# Tuning a nanobody against a bacterial TUDOR domain

An asparagine on one strand of the target lay at the heart of the modelled binding site, met by binder side chains from CDR1, CDR3 and the framework. The target was the hypervirulence associated protein TUDOR domain-containing protein from Burkholderiaceae, and the binder was a 120-residue nanobody. All structures and binding outcomes here were computed, and none was checked by experiment.

Target sequence: MSHRLKTGDRVTWNTPQGMTTGTVVRRIIRDTELDGHTVAASKDDPYYEVESEKSGQHTVQPADGLEKVHKH

Starting nanobody: EVQLVESGGGLVQAGGSLRLSCAASGFTFSDYAVYWYRQAPGKEREWVAAINDAGITEYADSVKGRFTISRDNSKNTVYLQMNSLKPEDTAVYYCNVAVYRGGIVSKMYWGQGTQVTVSS

Co-folded model of the target and the binder:
């Protein structure tokens, strides 16, 4: 079961160098231009801007590319 | 056009082995990590193993020591060697790649999956 992610949620996602961990910065539900690339998002196909814990870099991930981290 | 095709699943008795393949096309395969996931009926999809662009591997604890992921970039193929199989390994196995545009926006690509059934 996936739940709608919220700002601050701790998540993992896949990169070419391996899985990485970070936090959700914002939810994107409308077409948005980021660094010259169009993110074709909607309420039914949301994307999330995420910030890497280690590097502080931001990327944009589709909802099916994120997995919420559950601490003990 | 990005495509991933899994093969090599089947029925095997507990303690047996299978080798899965994930053949890729439509992108520069060697630049990306490839991930194996599995999903058993009624359960959430779980990560199994990964091999990154440099050939560095990672495994879920439940399969460590039994499964080996490898890649052959000349064939655009990743393999999952599954040894000492247990009934709890029964699942549909999927390969996955996250492809990035400009290094910023990812798109997830999934294969159709291959069924692995381990009987006792």
């Amino acid at each position: 079961m996936s739940h709608r992610l919220k700002t601050g949620d701790r998540v993992t996602w896949n990169t070419p160098q391996g899985m990485t961990t970070g936090t959700v910065v914002r939810r994107i539900i409308r077409d948005t231009e980021l660094d010259g690339h169009t993110v074709a998002a909607s309420k039914d196909d949301p994307y999330y801007e995420v910030e890497s814990e280690k590097s502080g870099q931001h990327t944009v991930q589709p909802a099916d590319g994120l997995e919420k981290v559950h601490k003990h | 056009e990005v495509q991933l095709v899994e093969s090599g699943g089947g029925l095997v008795q507990a303690g047996g082995s299978l080798r899965l393949s994930c053949a890729a096309s439509g992108f520069t395969f060697s630049d990306y990590a490839v991930y194996w996931y599995r999903q058993a009926p009624g359960k959430e999809r779980e990560w199994v193993a990964a091999i990154n662009d440099a050939g560095i591997t990672e495994y879920a604890d439940s399969v460590k020591g039994r499964f080996t992921i490898s890649r052959d970039n000349s064939k655009n193929t990743v393999y999952l060697q599954m040894n000492s199989l247990k009934p709890e390994d029964t699942a549909v196995y999927y390969c996955n790649v996250a492809v990035y545009r400009g290094g910023i926006v990812s798109k997830m690509y999934w294969g159709q999956g291959t069924q692995v059934t381990v009987s006792s």

Numbering is sequential along each chain and follows no antibody scheme. The asparagine, target Asn14, led toward a loop of Pro16, Gln17 and Gly18 that faced CDR1 and CDR2, while CDR3 paired with the target strand around Val60. Each mutant was made from, and compared with, the best design so far, called the template.

## 1. p.Met108Phe

Binder Met108, in CDR3, rested against target Asp64 and Gly65. Replacing it with phenylalanine was predicted to stabilize the complex, and this mutant became the template. The ring kept the contact with Gly65, left Asp64 and reached target Asn14 and Pro62. A broad, rigid side chain probably covered this patch better than flexible methionine.

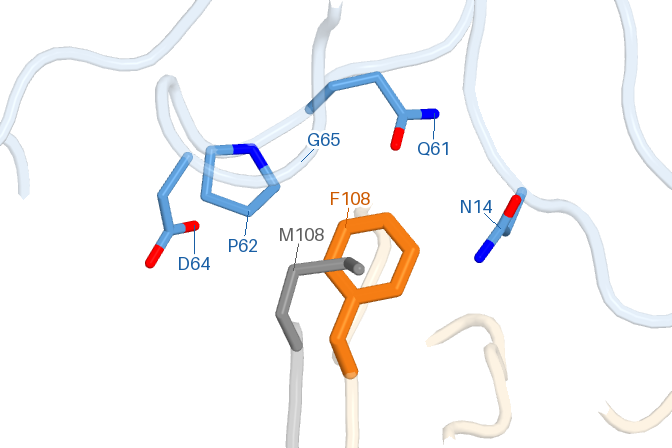
The p.Met108Phe edit, with the old side chain in gray, the new one in orange, and target Asn14, Gln61, Pro62, Asp64 and Gly65 in blue. The close-ups each come from a single predicted structure, whose polar contacts are dashed; only those that persist from model to model count as bonds in the text.

## 2. p.Asn96Val

At the base of CDR3, binder Asn96 formed a hydrogen bond with target Asn14. With valine there, predicted binding was much weaker, and the edit was dropped. The mutant could not be placed reliably on the target. Valine's side chain cannot form hydrogen bonds, so it may have left the target's amide short of a partner.

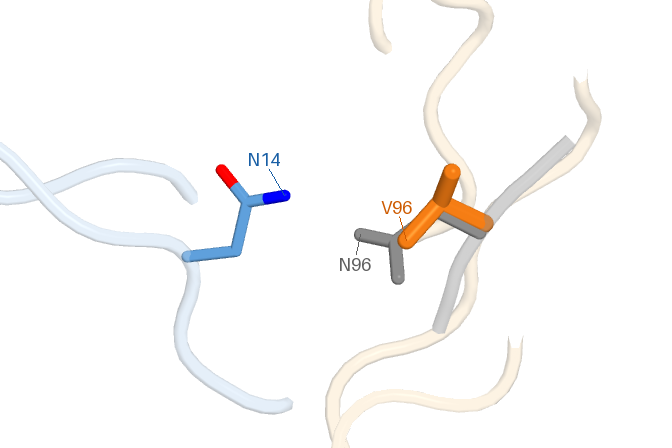
The p.Asn96Val edit, overlaid on the template's pose beside target Asn14.

## 3. p.Asn52Val/p.Gly102Asn

In the template, CDR2 residue Asn52 only grazed target Gln17, and the backbone of CDR3 residue Gly102 hydrogen-bonded to target His37. Predicted affinity decreased with this pair of edits, so neither was kept. Val52 lay against Gln17, and Asn102 touched His37 without the hydrogen bond. Losing that bond may have outweighed the added packing, but the effects of the two edits could not be separated.

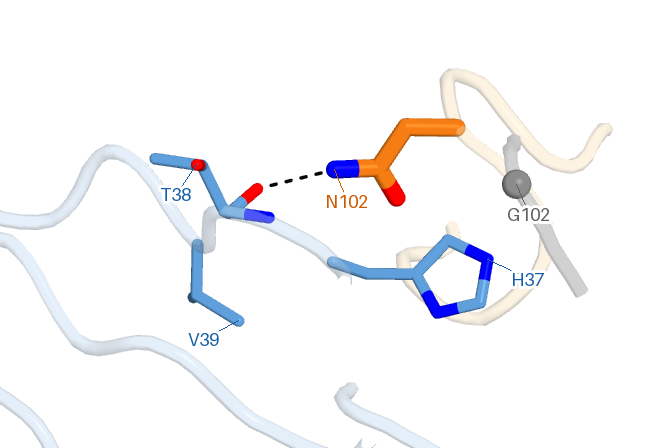
The p.Gly102Asn edit with target His37, Thr38 and Val39.

## 4. p.Phe108His

Binder Phe108 lay across target Asn14, Pro62 and Gly65. Histidine in its place was predicted to destabilize the complex, and phenylalanine stayed. His108 still met Pro62 and Gly65 but no longer reached Asn14, and binder Val105 lost its contact with target Val60. The smaller, more polar ring seemed a poorer cover for this surface.

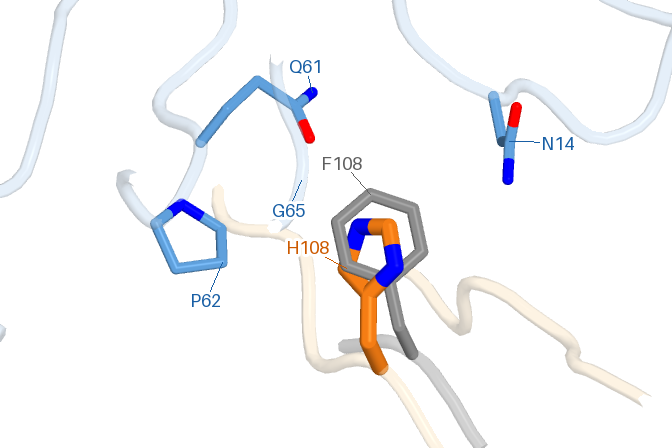
The p.Phe108His edit among target Asn14, Gln61, Pro62 and Gly65.

## 5. p.Gly102Ser

This edit added a small side chain to binder Gly102, whose backbone bonded to target His37. Predicted binding was essentially unchanged, and the template kept its glycine. Ser102 preserved the hydrogen bond and also leaned on His37. There appeared to be room for serine, although the extra contact brought no clear benefit.

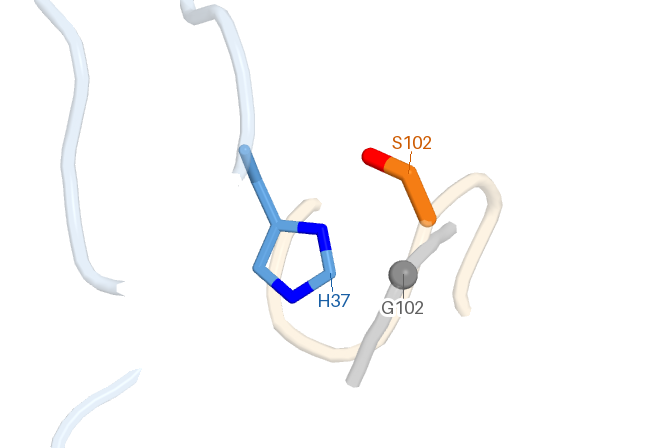
The p.Gly102Ser edit next to target His37.

## 6. p.Tyr35Leu

Binder Tyr35, in CDR1, nestled against target Asn14, Gly18 and Met19 and hydrogen-bonded to the backbone of Thr15, Gly18 and Met19. Leucine caused a large decrease in predicted affinity and was discarded. No dependable model of the complex emerged. Leucine is hydrophobic but lacks both the flat ring and the hydroxyl with which tyrosine probably anchored the target loop.

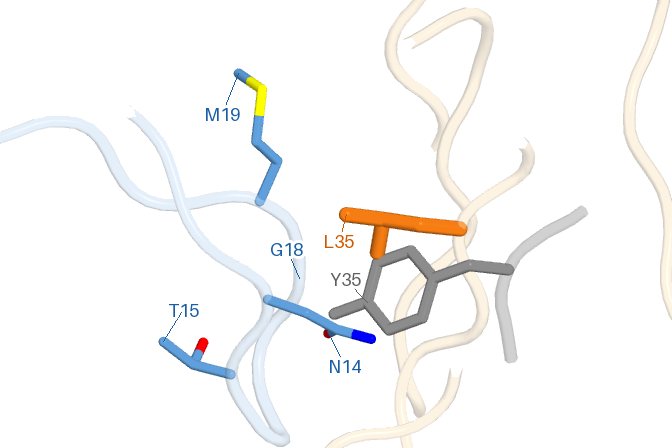
The p.Tyr35Leu edit with target Asn14, Thr15, Gly18 and Met19.

## 7. p.Asn96Leu/p.Gly102Thr

These CDR3 edits replaced Asn96, a hydrogen-bond partner of target Asn14, and Gly102, whose backbone bonded to target His37. Together they were predicted to destabilize the complex severely, and the template stood. The mutant's position on the target was too uncertain to assign contacts. The earlier valine result made the loss of the amide at 96 a plausible cause, though a branched threonine at 102 could also have strained the loop.

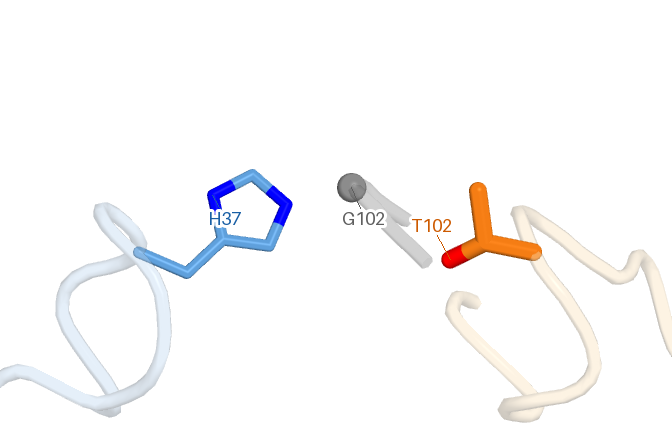
The p.Gly102Thr edit, superimposed on the template's pose near target His37.

## 8. p.Asn96Gln

Here binder Asn96, bonded to target Asn14, was lengthened by a methylene group. Predicted binding was stronger, and Gln96 entered the template. It hydrogen-bonded to the same target residue, so the contacts alone did not explain the gain. The longer side chain may have let the amides meet at a more favorable distance or angle.

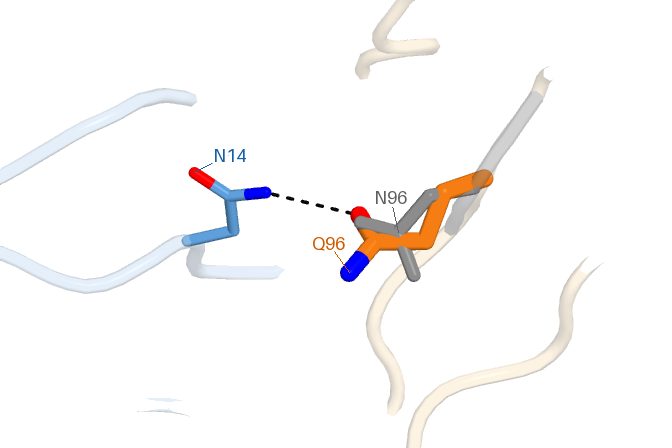
The p.Asn96Gln edit facing target Asn14.

## 9. p.Tyr35Thr

In the new template, binder Tyr35 still touched target Asn14, Gly18 and Met19 and bonded to the backbone of Thr15 and Gly18. Threonine made predicted binding far weaker, so tyrosine was retained. This mutant had no trustworthy bound arrangement. Threonine has a hydroxyl, but probably holds it too close to the binder's backbone to reach the target loop. Taken with the leucine result, this suggested a need for tyrosine's long aromatic frame, perhaps together with its polar tip.

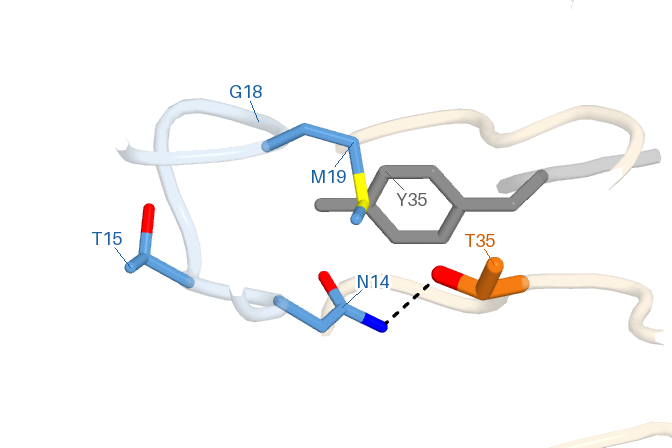
The p.Tyr35Thr edit beside target Asn14, Thr15, Gly18 and Met19.

## 10. p.Ser106Ala

Binder Ser106, in CDR3, paired backbone to backbone with target Val60 and hydrogen-bonded to Gln61. Alanine left predicted affinity about level, and the template did not change. Ala106 kept the backbone pairing and sat against Gln61 without bonding to it. Elsewhere, binder Tyr100 and Ile104 gained contacts with target Thr15 and Asp35, respectively, while binder Val105 parted from Val60. The serine hydroxyl appeared dispensable.

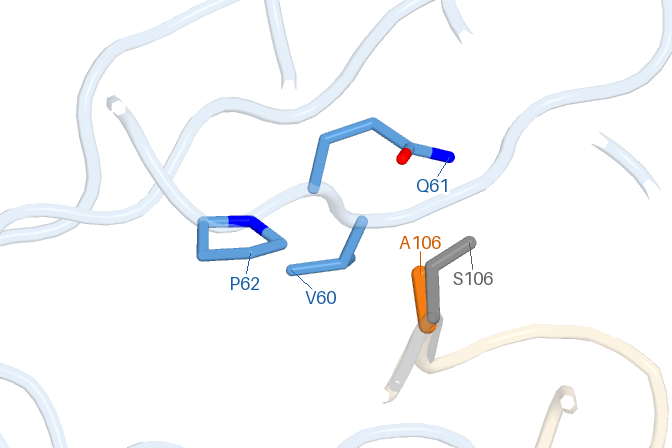
The p.Ser106Ala edit along target Val60, Gln61 and Pro62.

## 11. p.Phe108Gly

This edit removed the side chain of binder Phe108, which contacted target Asn14, Pro62 and Gly65. Predicted affinity decreased sharply, and the mutant was set aside. The complex could not be modelled with confidence. Glycine presumably left the patch uncovered and loosened CDR3, in keeping with the advantage of phenylalanine over methionine and histidine.

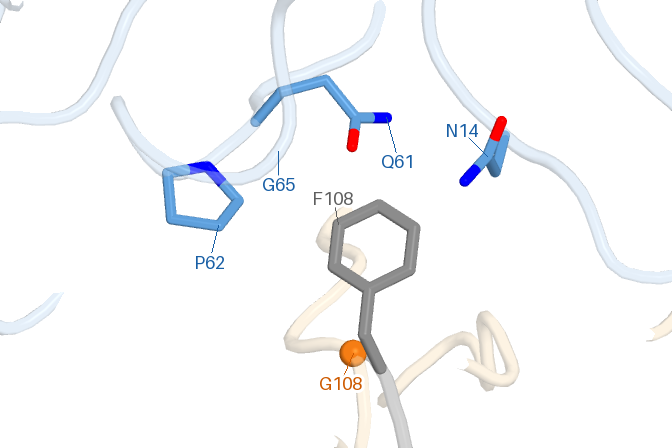
The p.Phe108Gly edit with target Asn14, Gln61, Pro62 and Gly65.

## 12. p.Val105Ile/p.Ser106Ala

In CDR3, Val105 touched target Tyr47 and Val60, while its neighbor Ser106 bonded to the Val60 backbone and to Gln61. The double edit was predicted to stabilize the complex, and both changes were carried forward. Ile105 lay against target His37 and Val39, and Ala106 held the backbone pairing while touching Gln61. Farther away, binder Ala33 shifted its packing from target Gln17 to Pro16, and binder Asn52 and Tyr100 gained hydrogen bonds to the backbone of target Gln17 and Asn14, respectively.

Alanine alone had been neutral on the same template, so the gain probably came from isoleucine, either by itself or in concert with alanine. Its extra hydrophobic bulk may have seated CDR3 better against the strand carrying His37 and Val39.

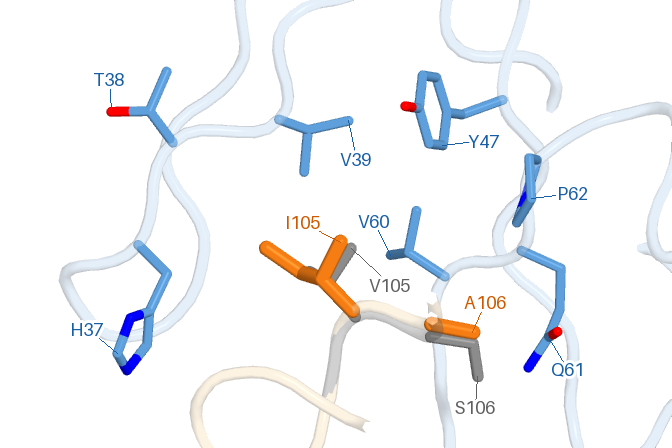
The p.Val105Ile/p.Ser106Ala edits with target His37, Val39, Tyr47, Val60 and Gln61.

## 13. p.Asp53Ile

Binder Asp53, in CDR2, made a backbone-to-backbone hydrogen bond with target Pro16. Isoleucine made little difference to predicted binding and was not adopted. Ile53 maintained the bond and added packing against the proline. An interaction made through the main chain can survive a drastic change of side chain, which likely explained the tolerance.

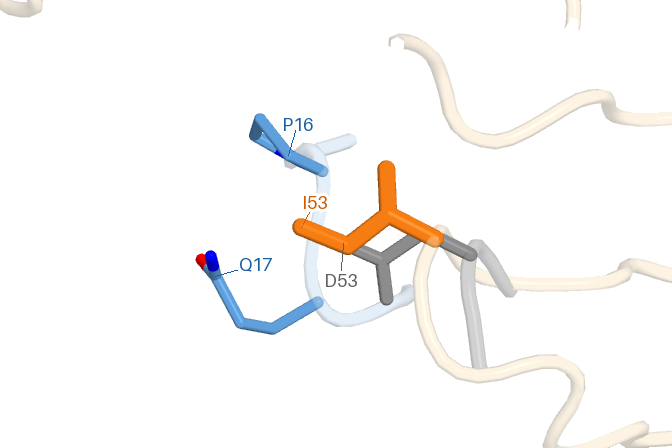
The p.Asp53Ile edit near target Pro16 and Gln17.

## 14. p.Gln96Asn

Binder Gln96, hydrogen-bonded to target Asn14, was returned to the starting residue. Predicted binding was weaker, so glutamine remained. Asn96 still formed the bond, again suggesting a difference in geometry. The preference for the longer amide had thus survived the changes at binder positions 105 and 106.

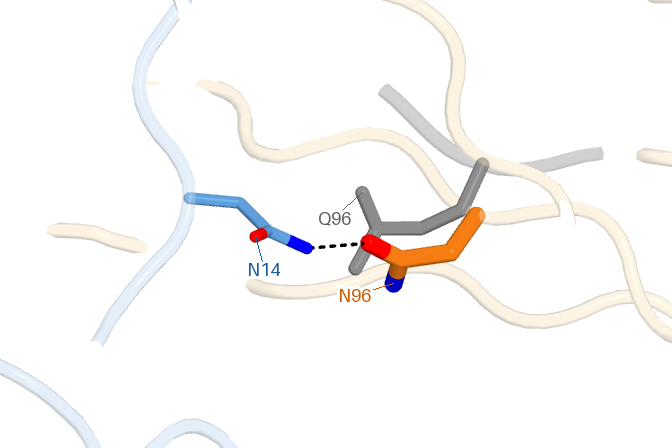
The p.Gln96Asn edit opposite target Asn14.

## 15. p.Ala98Gln

Binder Ala98, in CDR3, sat against target Asn14. Glutamine at this position was predicted to destabilize the complex greatly, and alanine was kept. No reliable placement was found for the mutant. With binder Tyr35, Tyr37 and Gln96 already gathered around Asn14, there was probably no room for another long side chain.

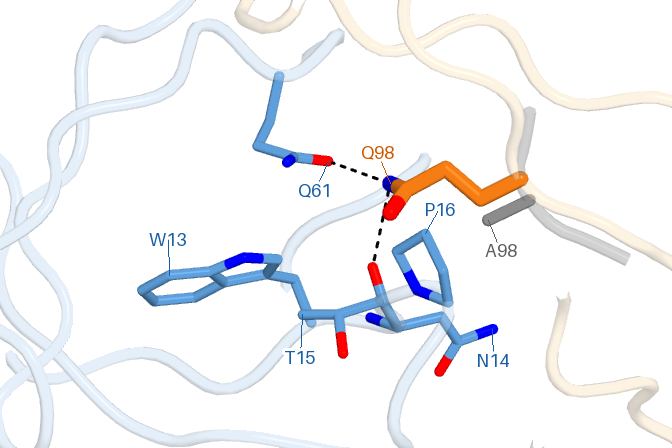
The p.Ala98Gln edit with target Trp13, Asn14, Thr15, Pro16 and Gln61.

## 16. p.Tyr32Asn

Binder Tyr32, in CDR1, rested on target Pro16. With asparagine there, predicted affinity increased, and the mutant became the template. Asn32 made only glancing contact with the proline, so the contacts did not account for the improvement. A smaller residue might have let neighboring parts of the binder settle more easily around the target loop.

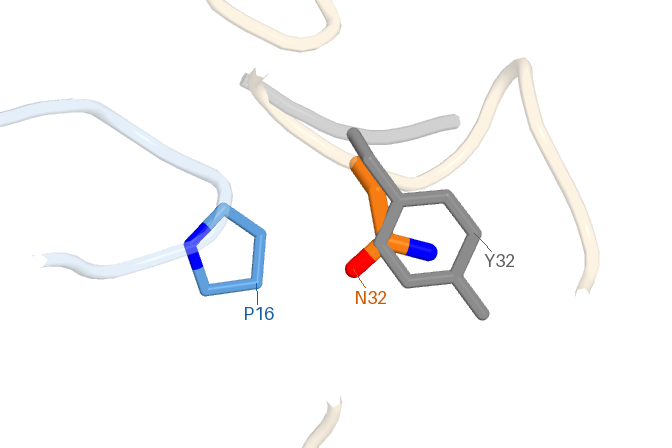
The p.Tyr32Asn edit beside target Pro16.

## The final design

The best design overall carried p.Tyr32Asn/p.Asn96Gln/p.Val105Ile/p.Ser106Ala/p.Met108Phe. Its predicted binding was far stronger than that of the starting nanobody, and its interface was modelled with confidence.

Final sequence: EVQLVESGGGLVQAGGSLRLSCAASGFTFSDNAVYWYRQAPGKEREWVAAINDAGITEYADSVKGRFTISRDNSKNTVYLQMNSLKPEDTAVYYCQVAVYRGGIIAKFYWGQGTQVTVSS

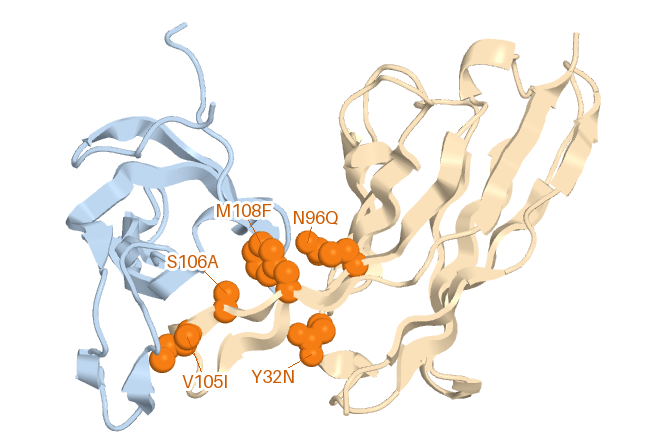
The whole final complex, with the target in pale blue, the binder in pale orange and the side chains that differ from the start as orange spheres.

## What this target wants from a binder

The predictions favored a close, polar fit around target Asn14 and the adjoining loop. On the binder, that meant tyrosine at 35 to reach the loop backbone, an amide at 96 (preferably glutamine) and a small residue at 98. Binder Ala33, Tyr37, Trp47 and Tyr100 also contacted this region, but were never varied.

Along CDR3, the models favored backbone pairing of binder positions 104 and 106 with target Val60, and isoleucine at 105 against target His37 and Val39, accompanied by alanine at 106. Phenylalanine was the best residue tried at 108, although it touched only target Gly65 in the final model. In CDR1, asparagine was preferred to tyrosine at 32. Isoleucine at 53 and serine at 102 were tolerated, each with its backbone hydrogen bond intact.

The binder changes that the predictions argued against most strongly were shorter, nonaromatic replacements for Tyr35, a hydrophobic residue at 96, a long side chain at 98 and removal of the side chain at 108.